# Shaping an antibody interface on a KTSC domain

The target is a KTSC domain-containing protein from Bacteroidota, possibly one domain of a longer chain. Its site combines a hydrophobic patch, where strand meets helix, with a row of positively charged helical side chains.

Target sequence: MQRIPVQSSALQSIGYDAETLTLELEFKENSGVWQYFNFKPAVLKKFLRSVSLGNFFVTHIKGKYREERVG

Starting antibody Fv: VH: QVQLVQSGAEVKKPGASVKVSCKGSGYDFSRYSMHWVRQAPGQRLEWIGEILPLLRLQYYNQKFKGRVTLTVDISASTAYMELSSLRSEDTAVYYCARPGRENLDTNALDVWGQGTLVTVSS VL: DVVMTQSPLSLPVTPGEPASISCRSSQSLQNEDGDNNLNWYLQKPGQSPQLLIYGASNRASGVPDRFSGSGSGTDFTLKISRVEAEDVGVYYCMQSVGTPITFGQGTKVEIK

All structures and outcomes here are computed, and none has been checked by experiment. Binder residues carry HC (heavy chain) or LC (light chain), and unprefixed residues belong to the target. Numbering is sequential along each chain.

Initially, CDR-H2 covers Ile4, Tyr16, Leu44 and Leu48 and pairs with Lys45. CDR-H3 meets Lys46 and Arg49, while CDR-H1 lies near the helix end.

## CDR-H3 at Lys46 and Arg49

Problem 1. Is HC Gly100→Ile with LC Thr99→Ile worth synthesizing for tighter binding?

Solution. No, it is predicted to bind worse. HC Gly100 hydrogen-bonds to Arg49 through its backbone, whereas isoleucine only grazes that residue. Elsewhere, contacts with Ile4 and Val51 disappear and one with Ser50 forms. LC position 99 has no lasting contact either way, so crowding in CDR-H3 is the likelier cause.

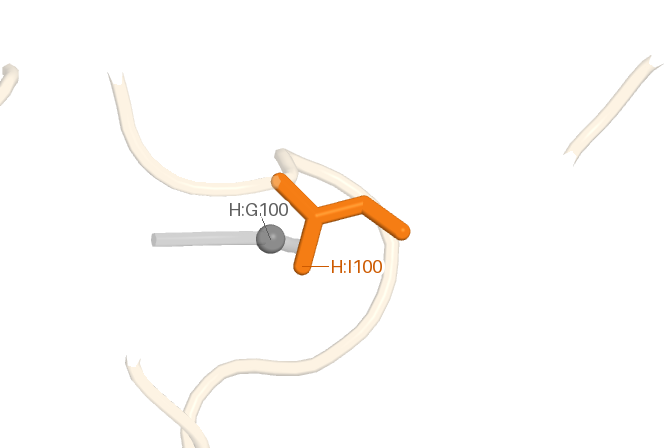
HC Gly100→Ile, with the old side chain gray and the new orange; target residues, blue in other close-ups, are too distant to draw. These views use one predicted model apiece and draw its polar contacts as dashes; the text follows the consensus of the predictions, so the two can differ.

Problem 2. Does HC Gly100→Trp with HC Asp105→Trp make the binder stick better?

Solution. No, predicted binding is far worse. The original residues supply a backbone hydrogen bond to Arg49 and a salt bridge to Lys46. Two bulky rings may disrupt these, but the variant cannot be placed reliably.

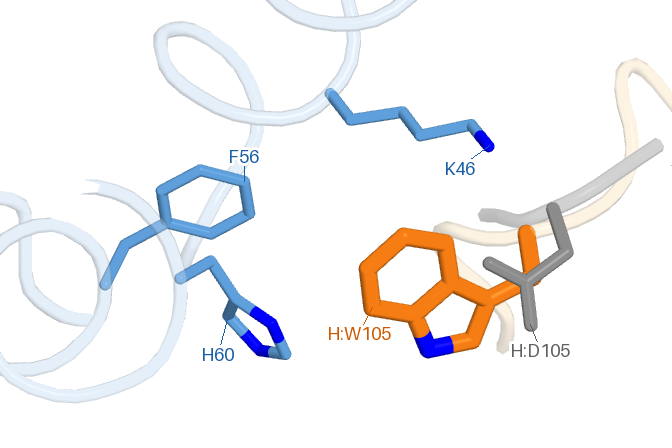
HC Asp105→Trp with target Lys46, Phe56 and His60.

Problem 3. We need a binder at least as good as the starting design. Does HC Asp105→Leu clear that bar?

Solution. No, it is predicted to fall short. Leucine cannot reproduce aspartate's salt bridge, suggesting that Lys46 prefers a polar partner. The variant's position on the target is uncertain.

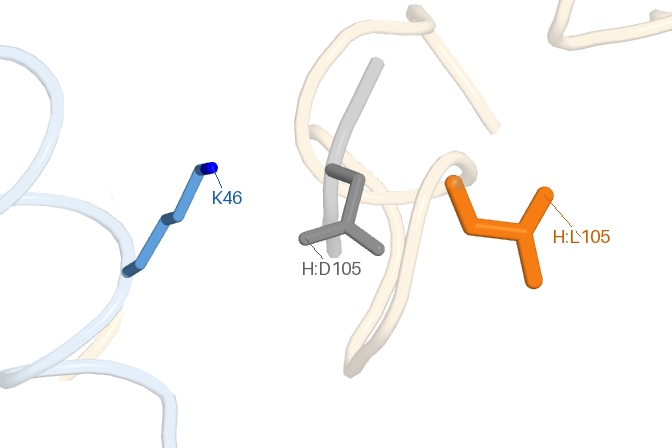
HC Asp105→Leu, laid onto the earlier design's pose, beside target Lys46.

## CDR-H2 and the neighbouring CDR-H3

Problem 4. Imagine changing only HC Leu55→Phe. How would affinity compare?

Solution. Predicted affinity is higher. Leucine touches Ile4, Leu44 and Leu48; phenylalanine keeps these and reaches strand residues Ile14, Gly15 and Tyr16. The broad ring probably fills the space between helix and strand more completely. This becomes the best design so far.

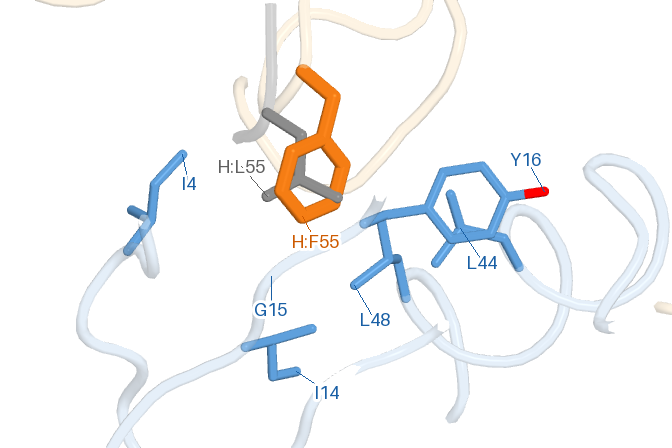
HC Leu55→Phe with target Ile4, Ile14, Gly15, Tyr16, Leu44 and Leu48.

Problem 5. Does HC Gly100→Ile with HC Leu104→Pro compromise binding?

Solution. Yes, severely, according to the prediction. HC Leu104 rests against Lys46, Arg49 and Ser50, with a backbone hydrogen bond to Arg49; proline merely brushes Lys46. HC Ile100 retains its backbone bond this time, but HC Arg101 loses its bond to Arg49, and CDR-H2 loses some packing on Ile4 and Lys45. Proline may distort the loop, though this step does not isolate it.

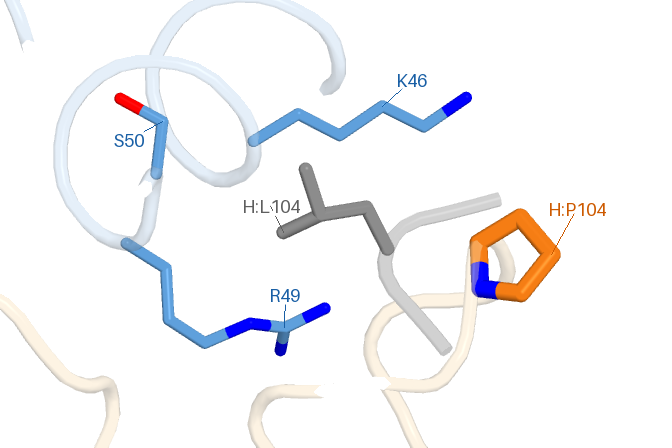
HC Leu104→Pro with target Lys46, Arg49 and Ser50.

Problem 6. Is HC Leu52→Tyr worth making for tighter binding?

Solution. No, it is expected to bind far worse. Packing shifts from Leu44 and Leu48 to Lys45 and Leu48, and the HC Asn103 backbone gains a hydrogen bond to Arg49. These contacts hardly explain the drop; tyrosine may be too bulky here.

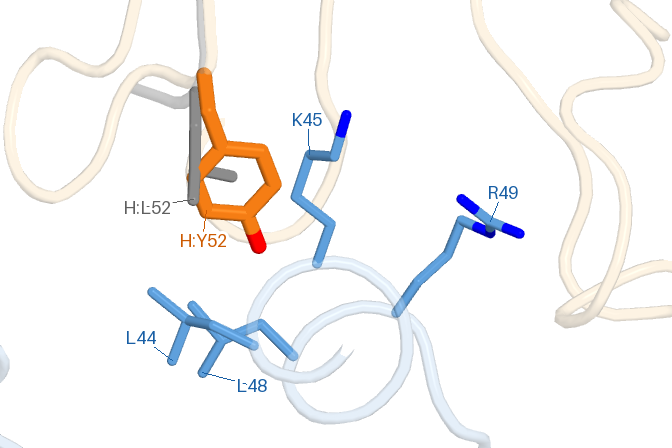
HC Leu52→Tyr with target Leu44, Lys45, Leu48 and Arg49.

Problem 7. Does HC Phe55→Thr with HC Leu57→Arg improve the grip?

Solution. No, modelled binding is much weaker. The mutations remove the ring spanning the hydrophobic patch and the leucine against Tyr16. No dependable arrangement emerges, but small polar and charged replacements probably suit this greasy surface poorly.

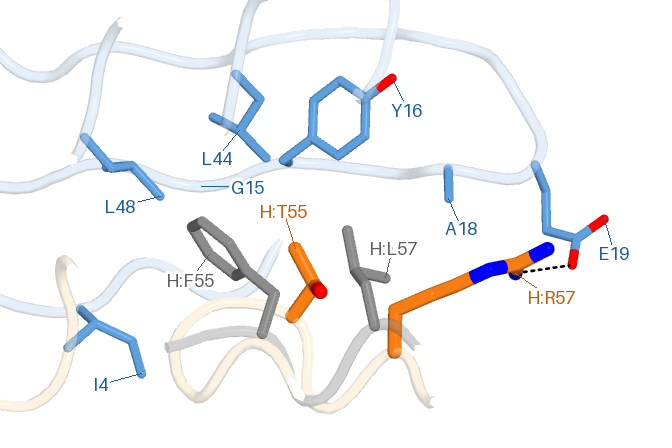
HC Phe55→Thr and HC Leu57→Arg with target residues including Tyr16, Ala18, Leu44 and Leu48.

Problem 8. Does HC Glu50→Arg with HC Gly100→Gln at least match the best design so far?

Solution. No, its predicted binding falls short. The salt bridge to Lys45 and backbone bond to Arg49 vanish, neither replacement holds a contact, and the binder sits differently. Repulsion between the new arginine and Lys45 may contribute.

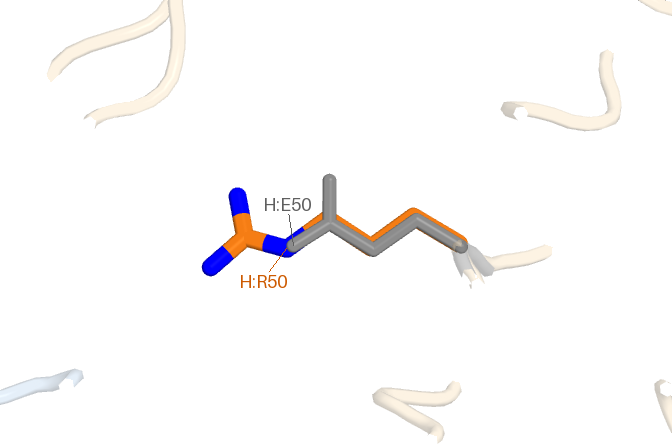
HC Glu50→Arg, with the old binder laid onto the new pose and no target residue within drawing distance.

Problem 9. Suppose HC Asp105→Leu is made with HC Phe55 now in place. How would affinity compare?

Solution. Computed affinity is far lower. Leucine abandons Lys46, and HC Gly100 and HC Arg101 lose their hydrogen bonds to Arg49. A polar link to Lys46 may therefore help position the whole loop.

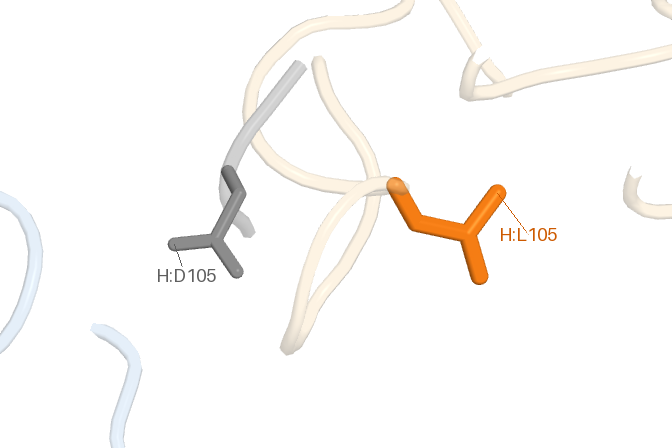
HC Asp105→Leu, with the old binder laid onto the new pose and no target residue near enough to show.

Problem 10. Does HC Leu52→Ile with HC Leu54→Met compromise binding?

Solution. It doesn't; it is predicted to strengthen it. HC position 52 trades Leu44 and Leu48 for Lys45, while methionine preserves packing on Ile4 and Leu48. HC Leu57 gains Ala18, and HC Tyr59 releases Lys45. The reshaped hydrophobic surface may fit more snugly, though neither mutation can be credited alone. Both are carried forward.

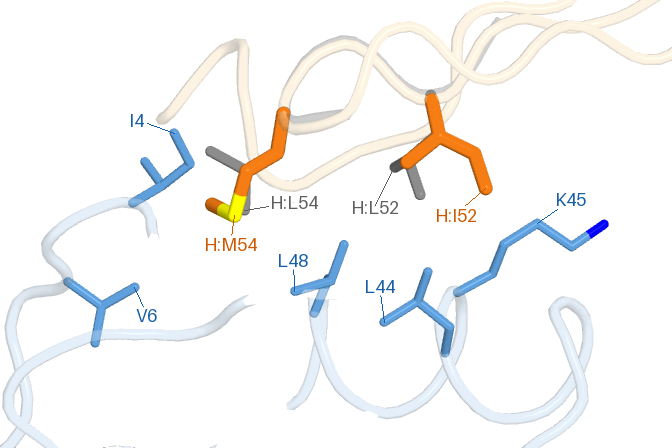
HC Leu52→Ile and HC Leu54→Met with target Ile4, Val6, Leu44, Lys45 and Leu48.

## The charged helix and its end

Problem 11. Is HC Glu50→Gly with HC Arg101→Lys worth synthesizing for higher affinity?

Solution. No, it is predicted to bind much worse. Glycine removes the carboxylate paired with Lys45, and lysine may not reproduce arginine's bond to the Arg49 backbone or its packing on Val51. The modelled complex is too uncertain to confirm either explanation.

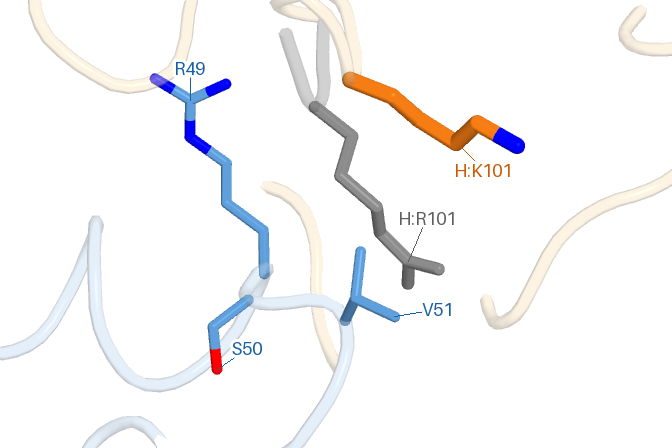
HC Arg101→Lys with target Arg49, Ser50 and Val51.

Problem 12. Does HC Tyr32→Phe with HC Asn107→Glu make the binder stick better?

Solution. Yes, predicted binding improves. Either ring lies against Arg49. Where asparagine offers a hydrogen bond to Arg49, glutamate forms salt bridges with both Lys45 and Arg49. HC Arg31 and HC Arg101 also gain contacts with Arg49. Charge pairing is a plausible reason, although the mutations are not tested separately. Both join the best design so far.

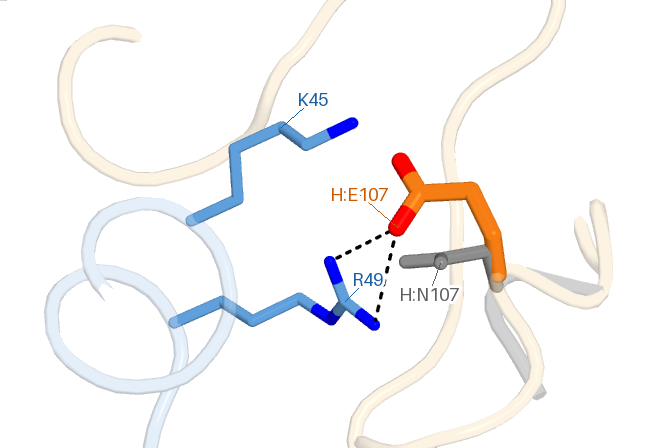
HC Asn107→Glu with target Lys45 and Arg49.

Problem 13. Does HC Arg31→Ile with HC Asp105→Trp clear the bar set by that design?

Solution. No, it is expected to fall short. Isoleucine keeps Leu48 packing but loses Leu53 and the hydrogen bonds to the backbone of Leu48, Arg49 and Ser50. Tryptophan exchanges the salt bridge for packing on Lys46, Phe56 and His60. The added packing apparently cannot repay the lost polar bonds.

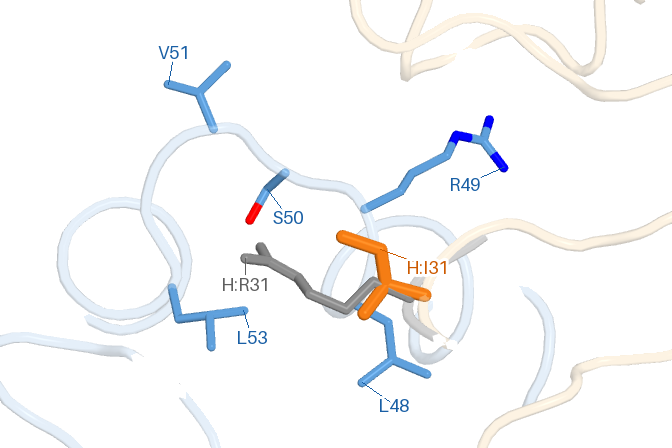
HC Arg31→Ile with target Leu48, Arg49, Ser50, Val51 and Leu53.

## The hydrophobic patch

Problem 14. Imagine a version differing only by HC Ile52→Leu and HC Phe55→Pro. How would its affinity compare?

Solution. Predicted affinity is far lower. Leucine returns from Lys45 to Leu44 and Leu48, while proline keeps only Tyr16 and Leu44. Neighbouring binder residues lose contacts with Leu48, Ala18 and Pro41, although HC Thr106 gains a backbone bond to Arg49. Earlier designs accommodate HC Leu52, making proline the likelier cause.

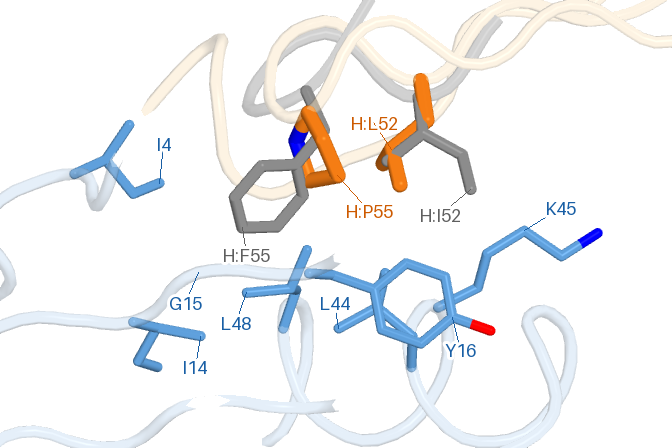
HC Phe55→Pro and HC Ile52→Leu with target residues including Tyr16, Leu44, Lys45 and Leu48.

## CDR-H3 and CDR-L3

Problem 15. Does HC Arg101→Gln with LC Gly98→Glu compromise binding?

Solution. No, modelled binding stays about the same. Glutamine gives up packing on Arg49 but still bonds to its backbone and touches Val51, so positive charge seems dispensable here. LC position 98 makes no consistent contact before or after. Neither mutation is kept.

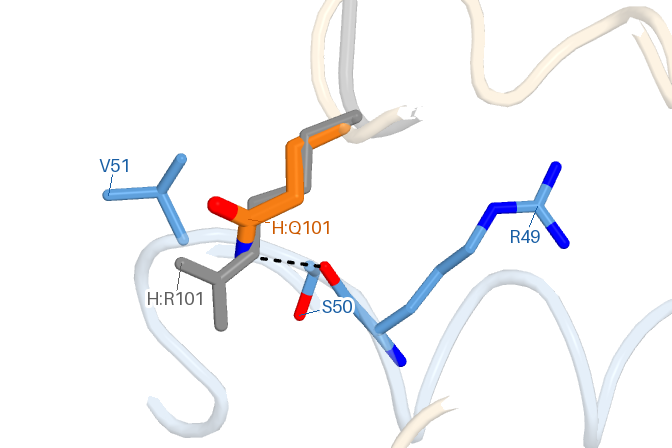
HC Arg101→Gln with target Arg49, Ser50 and Val51.

Problem 16. Is HC Asp105→Asn with HC Thr106→Val worth making for tighter binding?

Solution. Probably not; predicted binding looks unchanged. Asparagine replaces the Lys46 salt bridge with a hydrogen bond, suggesting that a neutral polar partner can suffice. Valine skims Arg49, where threonine has no stable contact. Neither mutation is carried forward.

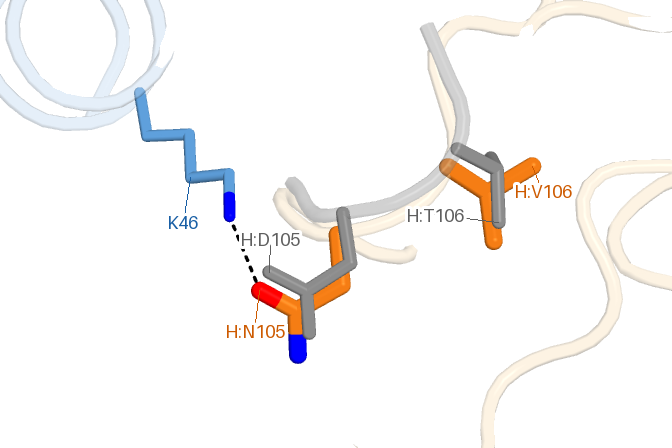
HC Asp105→Asn and HC Thr106→Val with target Lys46.

## The whole interface

The best design overall comes from step 12 and is predicted to bind far better than the start. It carries HC Tyr32→Phe, HC Leu52→Ile, HC Leu54→Met, HC Leu55→Phe and HC Asn107→Glu.

Final sequences: VH: QVQLVQSGAEVKKPGASVKVSCKGSGYDFSRFSMHWVRQAPGQRLEWIGEIIPMFRLQYYNQKFKGRVTLTVDISASTAYMELSSLRSEDTAVYYCARPGRENLDTEALDVWGQGTLVTVSS VL: DVVMTQSPLSLPVTPGEPASISCRSSQSLQNEDGDNNLNWYLQKPGQSPQLLIYGASNRASGVPDRFSGSGSGTDFTLKISRVEAEDVGVYYCMQSVGTPITFGQGTKVEIK

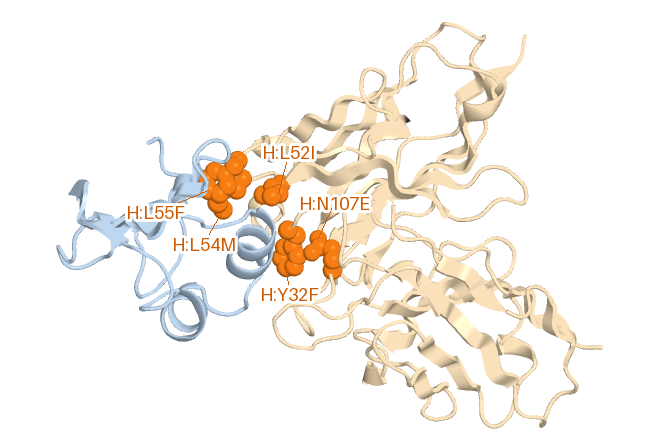
The final complex, with the target pale blue, the binder pale orange and side chains differing from the start as orange spheres.

The predictions favor a hydrophobic CDR-H2. HC Phe55, the only improvement isolated to one mutation, spans strand and helix, flanked by aliphatic side chains at HC positions 52, 54 and 57.

Along the charged helix, they favor HC Glu50 facing Lys45, HC Glu107 bridging Lys45 and Arg49, and aspartate or asparagine at HC position 105 for Lys46. Around the helix end, they favor hydrogen bonds from HC Arg31 and from arginine or glutamine at HC position 101, with packing from HC Phe32 and HC Leu104.

They argue against tyrosine at HC position 52 and hydrophobic residues at HC position 105. On the weaker evidence of paired mutations, they also discourage replacing HC Gly100 or HC Glu50, making the CDR-H2 patch polar, and putting proline at HC position 55 or 104.